# A minibinder against a type-5 uracil-DNA glycosylase

A phenylalanine on a loop just beyond a strand is the landmark of this site on type-5 uracil-DNA glycosylase from Pseudovibrio. Helices 1 and 3 of a 63-residue minibinder lie across the surrounding hydrophobic and charged side chains. All structures and binding outcomes here are computed predictions, not measurements.

Target sequence: MRELHPDWHNAPVLDFGPVDASLIVVGLAPGHKGGNRTGIPFFGDFSGEMLNGALTASGFASYKDVAAPELGIEPLDVRITNVVKCMPPKNAPKPAEIRSCRPFFLDSMLVSDQTRAVVAVGRTAHEELLKAFELKLKDYPFGHNRETQLTPFLRMFSSFHCSQYNVNTRRITAEQFTAVFMRVREYLNSL

Starting binder: MTEEELEASLRFLERLIERIDNPESKKKLRELAEEVKKSSKENEEEMTEGFRKFIRLFRKVRR

Modelled complex:
Amino acid sequence: MRELHPDWHNAPVLDFGPVDASLIVVGLAPGHKGGNRTGIPFFGDFSGEMLNGALTASGFASYKDVAAPELGIEPLDVRITNVVKCMPPKNAPKPAEIRSCRPFFLDSMLVSDQTRAVVAVGRTAHEELLKAFELKLKDYPFGHNRETQLTPFLRMFSSFHCSQYNVNTRRITAEQFTAVFMRVREYLNSL
Amino acid sequence: MTEEELEASLRFLERLIERIDNPESKKKLRELAEEVKKSSKENEEEMTEGFRKFIRLFRKVRR
Repeated sequence: MRELHPDWHNAPVLDFGPVDASLIVVGLAPGHKGGNRTGIPFFGDFSGEMLNGALTASGFASYKDVAAPELGIEPLDVRITNVVKCMPPKNAPKPAEIRSCRPFFLDSMLVSDQTRAVVAVGRTAHEELLKAFELKLKDYPFGHNRETQLTPFLRMFSSFHCSQYNVNTRRITAEQFTAVFMRVREYLNSL
Repeated sequence: MTEEELEASLRFLERLIERIDNPESKKKLRELAEEVKKSSKENEEEMTEGFRKFIRLFRKVRR
């Protein structure tokens, strides 16, 4: 008798957006009320509203209904994902769970030749991207607006997390978060 | 790219090769990785294209 309940090896919150998007946005794991509840990464909480605002302002997405932003976005040229897709939905991921998901996370980052930019939302996403691409953490310290070349064709743009706590404490503003995506747009246009 | 970023990228390609069991596939991937390394000293555009070719083949054969 065998029971595979929240089977973290292949039970993810699915990526949201086109496979061949120019930009990937990476969070750590589905939030309890956000991605875990809705099945769409970042959707359904404060951080998701901040992300949707930044993506629409920078042209990577459009609101489904401008008069009702809570209905979400259409991802035009962005794919949204998490480092851990096969986590139990209850809690933040443990280090061992992150390690076991790393090969799957890496594969999702390599699925398309069209993707040239990735935004790491928060320190853990930044560090896990470095680990997946064999870069030493000490050489690429986390910071807002930090740019790191992960491969010859993929550049990472790191951002403070767009959580309500960070916004309330003024660690980041909506304008500063949006500016990360404006910088990504500038970079993509230069290619 | 910095020399350090290039070295990291080459280590990354070697890690991907380690995931492949088929010896013919490994050999082809190693040849592409050598082309990336050689091109990195002369032509950044060729290096980037070589890296893409590597990733395309890796995706095909890792199944």

That phenylalanine is the target's Phe153. Mutations are all in the binder, and residues numbered above 63 are the target's. Each variant is built on and compared with the parent sequence, the best design so far.

## Helix 3 and the N-terminal end

In this model, M1K+R59M appears to leave the binder better at binding the target. On helix 3, Met59 trades arginine's backbone hydrogen bond to Leu110 and contact with Val111 for packing against Asp107 and Leu110, which may suit its nonpolar chain. In the N-terminal loop, Lys1 gives up methionine's contacts with Gln149, Thr151 and Pro152. Both mutations carry forward.

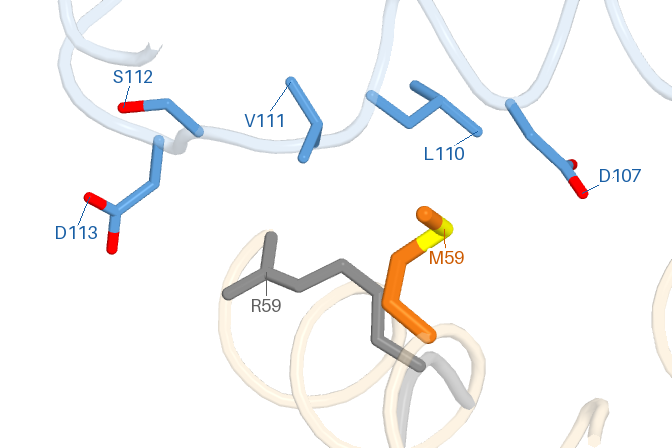
R59M near target Asp107, Leu110 and Val111, with the old side chain gray, the new one orange and target residues blue. Throughout, dashed lines are the polar contacts of just the one model drawn; the text goes by what most predictions agree on, which may be fewer bonds.

R56K+F58W likely disfavors complex formation. Lys56 loses arginine's salt bridge to Asp113, although Arg52 picks one up, and Ile55 leaves Phe153. Trp58, like the phenylalanine before it, only grazes the target, so its bulk seems to add little. The parent sequence stays.

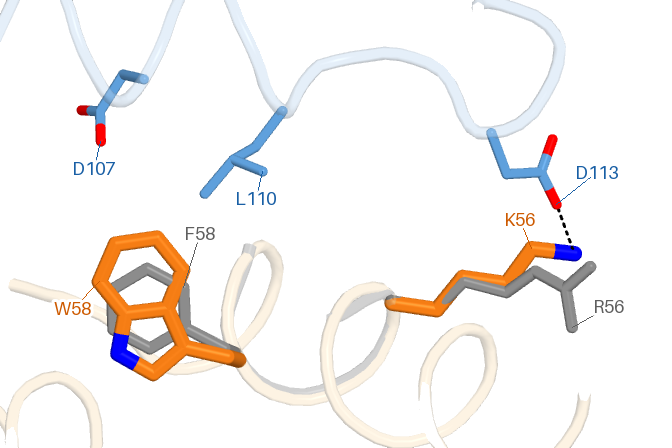
R56K+F58W beside target Asp107, Leu110 and Asp113.

Against the parent sequence, R15L+M59V has a far looser predicted hold and is dropped. Leu15 on helix 1 still touches Glu134 but cannot keep the salt bridge. The shorter Val59 meets Val111 instead of Asp107 and Leu110, while Phe51 and Ile55 both lose Phe153. Either mutation could be responsible.

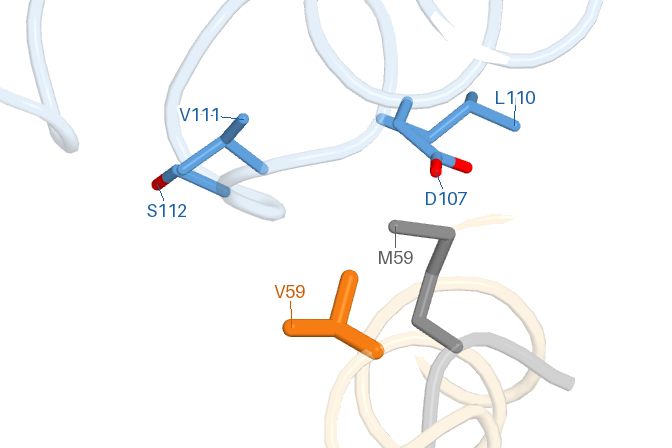
M59V near target Asp107, Leu110 and Val111.

## Helix 1 and its neighbors

The change E4K+F12V tightens the modelled hold. Glu4 has no steady partner, whereas Lys4 forms a salt bridge with Asp139. Val12 keeps phenylalanine's contacts with Phe133 and Glu134 but releases Leu106. Ala8 and Arg11 gain packing, perhaps because a smaller side chain lets helix 1 settle closer. This becomes the parent sequence.

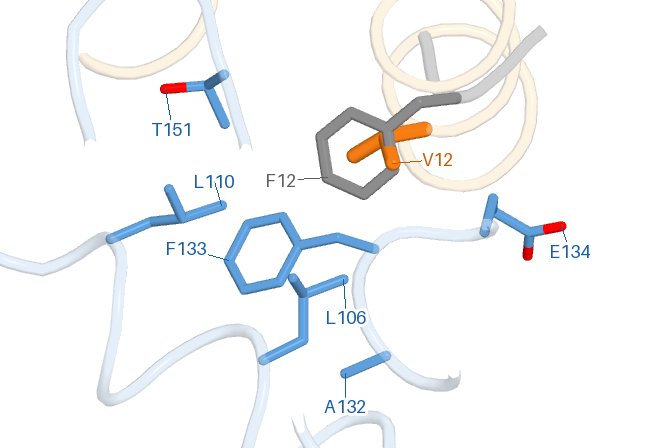
F12V among target Leu106, Phe133 and Glu134.

L16E+T48I appears to leave the binder far worse at binding, and the model cannot place it reliably. In the parent sequence, which stays, Leu16 skirts Leu106 and Leu110, and Thr48 rests against Pro152 and Phe153. A charge beside those leucines could be costly, but this is conjecture.

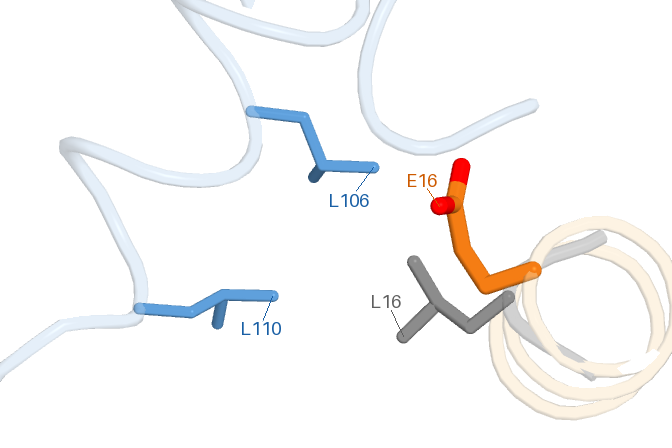
L16E laid onto the parent sequence's pose, beside target Leu106 and Leu110.

K4V+R15Y likely disfavors complex formation strongly and is discarded. The salt bridges from Lys4 to Asp139 and Arg15 to Glu134 both disappear. Val4 finds no lasting contact, and Tyr15 lies against Pro103 and Leu106, apparently a poor substitute for charge pairing.

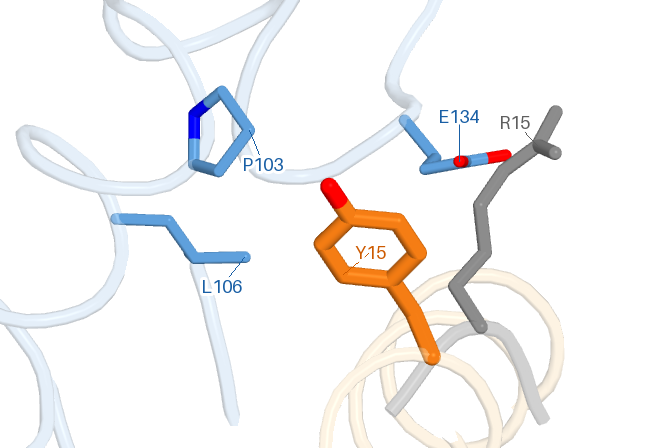
R15Y with target Pro103, Leu106 and Glu134.

## The surroundings of Phe153

Judged against the parent sequence, V12I+R52E has a much looser predicted hold and is set aside. Ile12 keeps valine's partners. On helix 3, Glu52 replaces a like-charge approach to Arg116 with a salt bridge and touches Phe153, which looks helpful. Lost packing at Arg11, Thr48 and Met59 may matter more, but the local contacts do not explain the result.

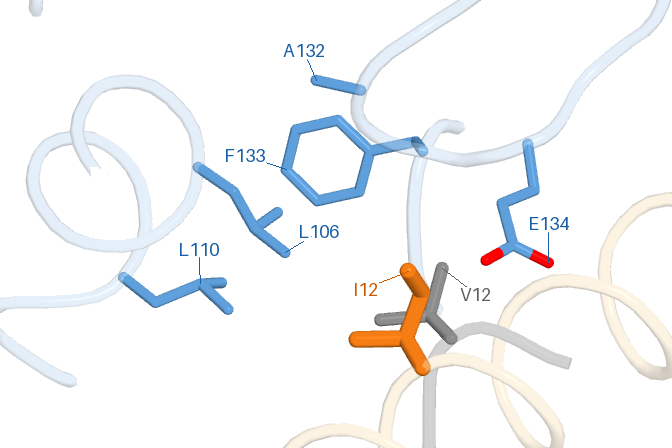
V12I near target Phe133 and Glu134.

With R19F+F51W, the computed hold is far looser, so neither mutation is kept. Phe19 on helix 1 exchanges the Asp107 salt bridge for contact with Pro103 and Phe104. Trp51 retains Thr151, Pro152 and Phe153, but its larger ring may displace helix 3, since Thr48 and Met59 lose packing.

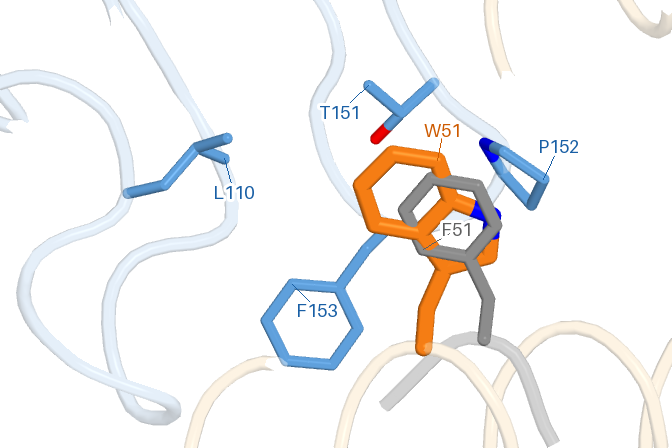
F51W against target Thr151, Pro152 and Phe153.

In this model, R19D+R52E leaves the binder far worse at binding, with no trustworthy placement, and is rejected. Asp19 puts a negative charge where arginine pairs with Asp107, making repulsion plausible. Glu52 again replaces the arginine near Arg116, and its share of the loss is unknown.

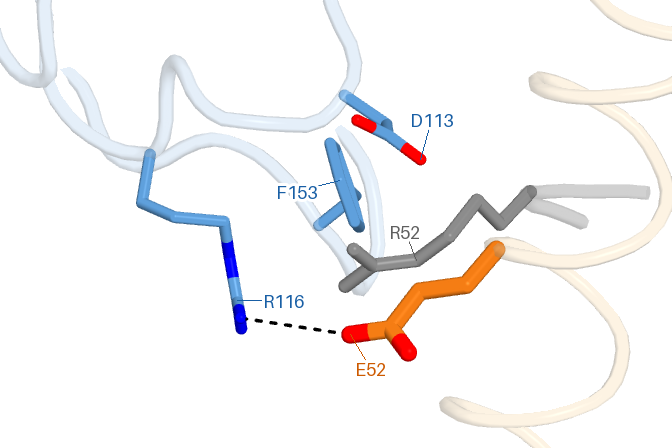
R52E near target Asp113, Arg116 and Phe153.

K1M+F51Y likely favors complex formation. Where lysine only brushes Tyr140, the restored Met1 regains Gln149, Thr151 and Pro152. Tyr51 adds a hydroxyl while preserving the ring's contacts with Thr151, Pro152 and Phe153. Thr2 now hydrogen-bonds to Tyr140, and Glu5 to the Gln149 backbone, suggesting a better-seated N-terminus. Both mutations enter the parent sequence.

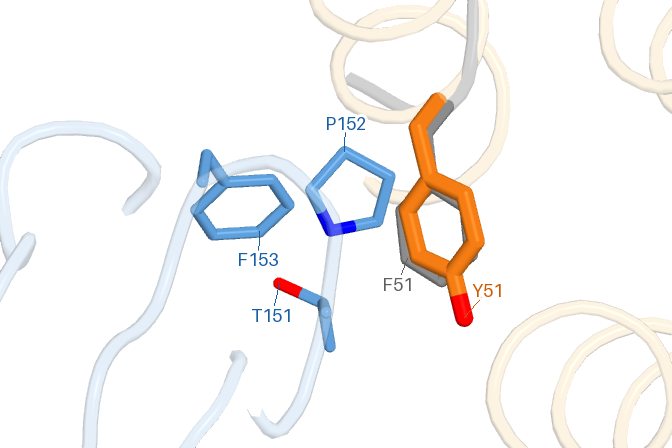
F51Y beside target Thr151, Pro152 and Phe153.

The predicted hold of R11L+Y51L is far looser than that of the parent sequence, which stands. Leu11 cannot make arginine's hydrogen bond to the Glu134 backbone, and Leu51 keeps Pro152 and Phe153 but loses Thr151. The binder shifts, shedding contacts at Met1, Thr2 and Lys4. Either original side chain may help fix its position.

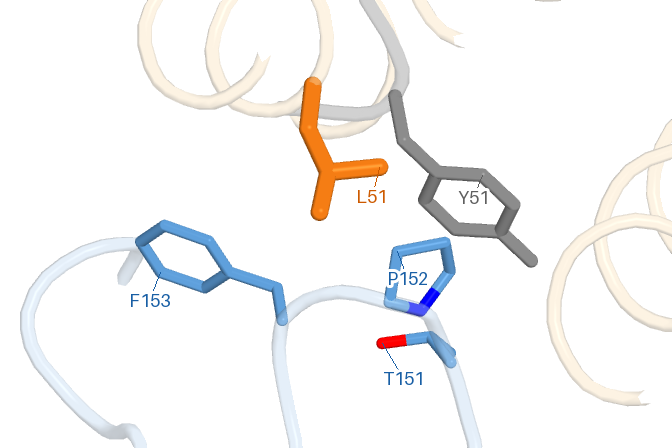
Y51L with target Thr151, Pro152 and Phe153.

## The Asp113 loop and the interface edges

R52L+R56K makes the modelled hold neither tighter nor looser and is not adopted. Leu52 still touches Asp113 and Phe153, losing both arginine's hydrogen bond to the Asp113 backbone and its proximity to Arg116. These effects may cancel. This time Lys56 preserves the Asp113 salt bridge.

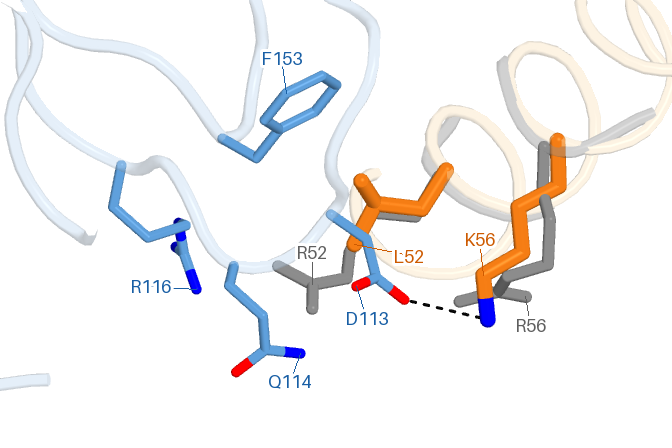
R52L+R56K near target Asp113, Arg116 and Phe153.

E5K+M59Q appears, in the model, to leave the binder much worse at binding and is discarded. Lys5 keeps Tyr140 but loses Gln149, and neighboring Thr2 and Lys4 lose contacts too. The polar Gln59 hydrogen-bonds to the Leu110 backbone and retains Val111, giving up packing against Asp107 and Leu110. Disruption around the N-terminus may contribute.

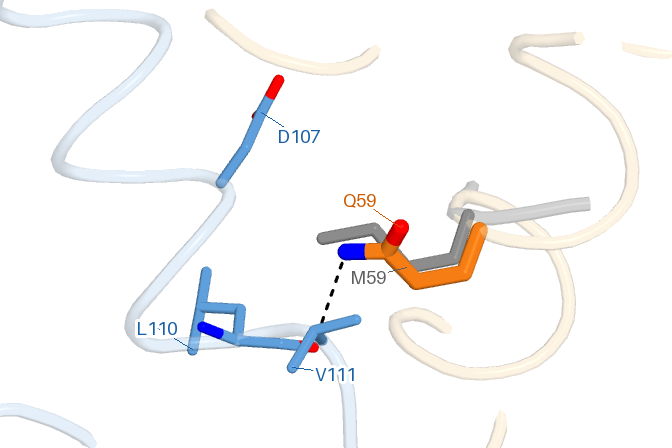
M59Q beside target Asp107, Leu110 and Val111.

E5L+R62G likely disfavors complex formation, so the parent sequence remains. Leu5 lies along Gln149, Leu150 and Thr151 but cannot make glutamate's backbone hydrogen bond, and Met1 and Thr2 lose contacts. In the C-terminal loop, Gly62 removes a salt bridge to Asp107. The new nonpolar contact apparently fails to compensate.

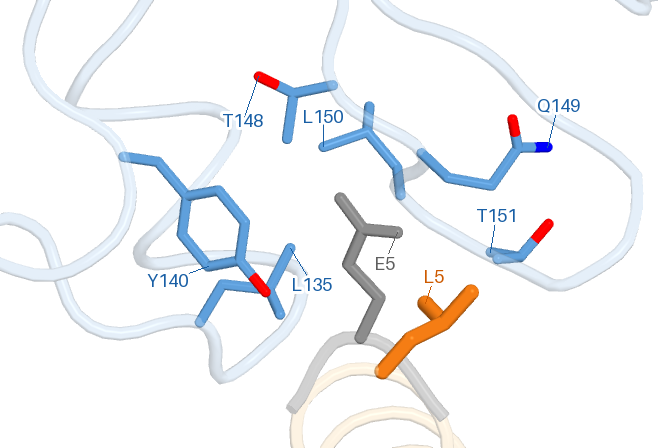
E5L near target Tyr140, Gln149, Leu150 and Thr151.

Compared with the parent sequence, R52M+M59R has about the same predicted hold and is not kept. Met52 lies against Asp113, Arg116 and Phe153 without charge repulsion. Arg59 leaves Asp107 and Leu110, but reaches the target's Trp8 and hydrogen-bonds to the Val111 backbone. Methionine at 59 therefore seems replaceable in this setting.

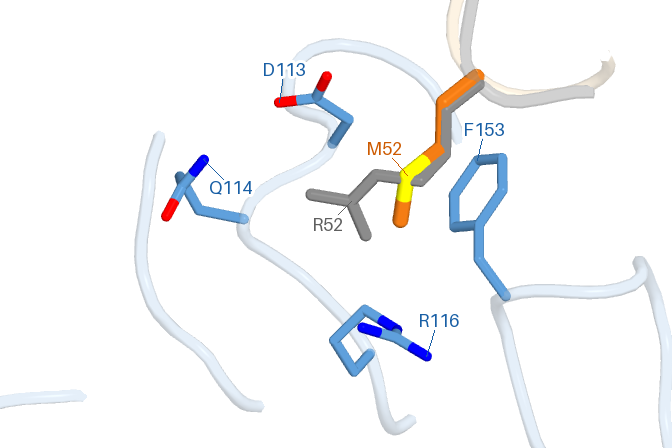
R52M among target Asp113, Arg116 and Phe153.

The change R52Q+R56A leaves the computed hold essentially unaltered, and the parent sequence stays. Gln52 keeps only Phe153, while Ala56 has no steady contact. Both arginines' links to Asp113 are gone, suggesting that they contribute little overall.

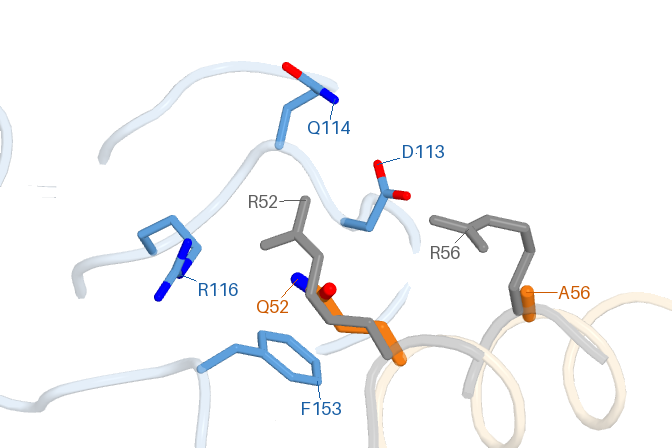
R52Q+R56A near target Asp113, Arg116 and Phe153.

In this model, T48V+R52A appears no better or worse at binding and is not carried forward. Val48, similar in shape to threonine, keeps Pro152 but loses Phe153. Ala52 gives up Asp113 yet still touches Phe153, so a long side chain seems unnecessary there.

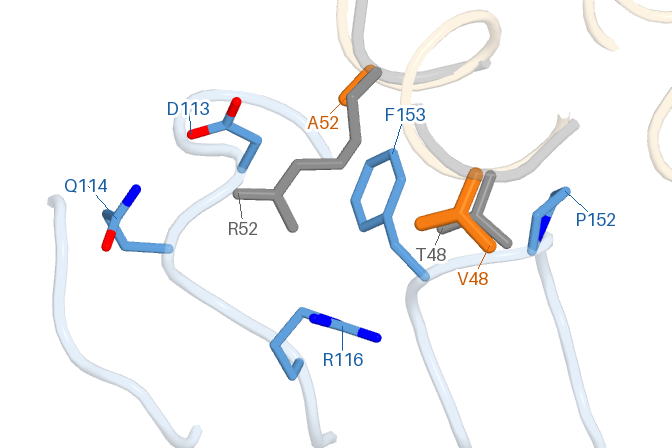
T48V+R52A beside target Asp113, Pro152 and Phe153.

K4L+A8G likely leaves complex formation unaffected and is not adopted. Leu4 touches Asp139 without a salt bridge, and Gly8 only skims Glu134 and Leu135, where alanine rests against them. Neither the charge at 4 nor the methyl group at 8 seems essential.

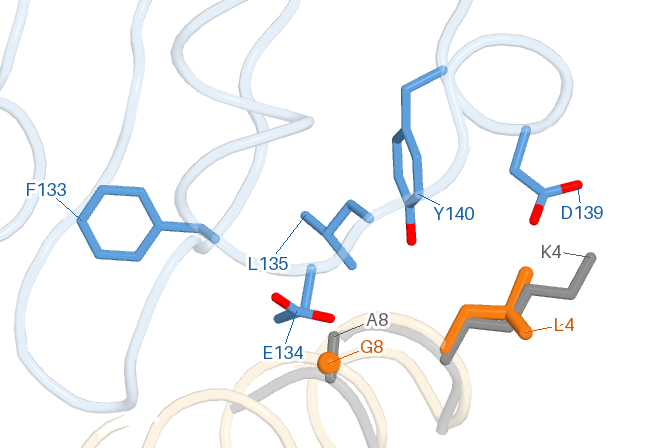
K4L+A8G near target Glu134, Leu135 and Asp139.

## The complete interface

The best design is the K1M+F51Y variant, which differs from the start by E4K+F12V+F51Y+R59M. Its interface is confidently modelled, and its predicted binding is far better than the starting binder's.

Final binder: MTEKELEASLRVLERLIERIDNPESKKKLRELAEEVKKSSKENEEEMTEGYRKFIRLFMKVRR

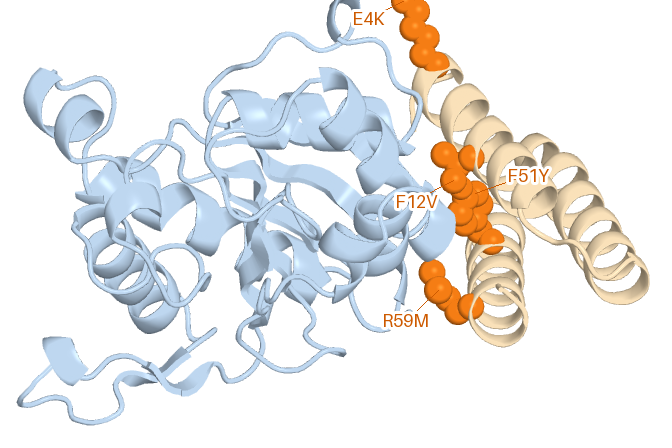
The final complex, with the target pale blue, the binder pale orange and side chains differing from the start as orange spheres.

Because mutations come in pairs, preferences at single positions are inferences. On helix 3, the predictions favor tyrosine or phenylalanine at 51 against Thr151, Pro152 and Phe153, with Ile55 bridging Leu110 and Phe153 and a long methionine or arginine at 59. On helix 1, they favor a compact valine at 12 beside Phe133, and arginines at 11, 15 and 19 facing Glu134 and Asp107, which Arg62 also pairs with. Glu5 appears to help seat the N-terminus against Tyr140 and Gln149.

Positions 4, 8 and 56 allow some latitude, and 52 accepts varied uncharged side chains. The predictions argue against acidic residues at 16, 19 or 52, tryptophan or leucine at 51, valine or glutamine at 59, and trading helix 1's polar contacts with Glu134, Asp107 or Gln149 for hydrophobic ones.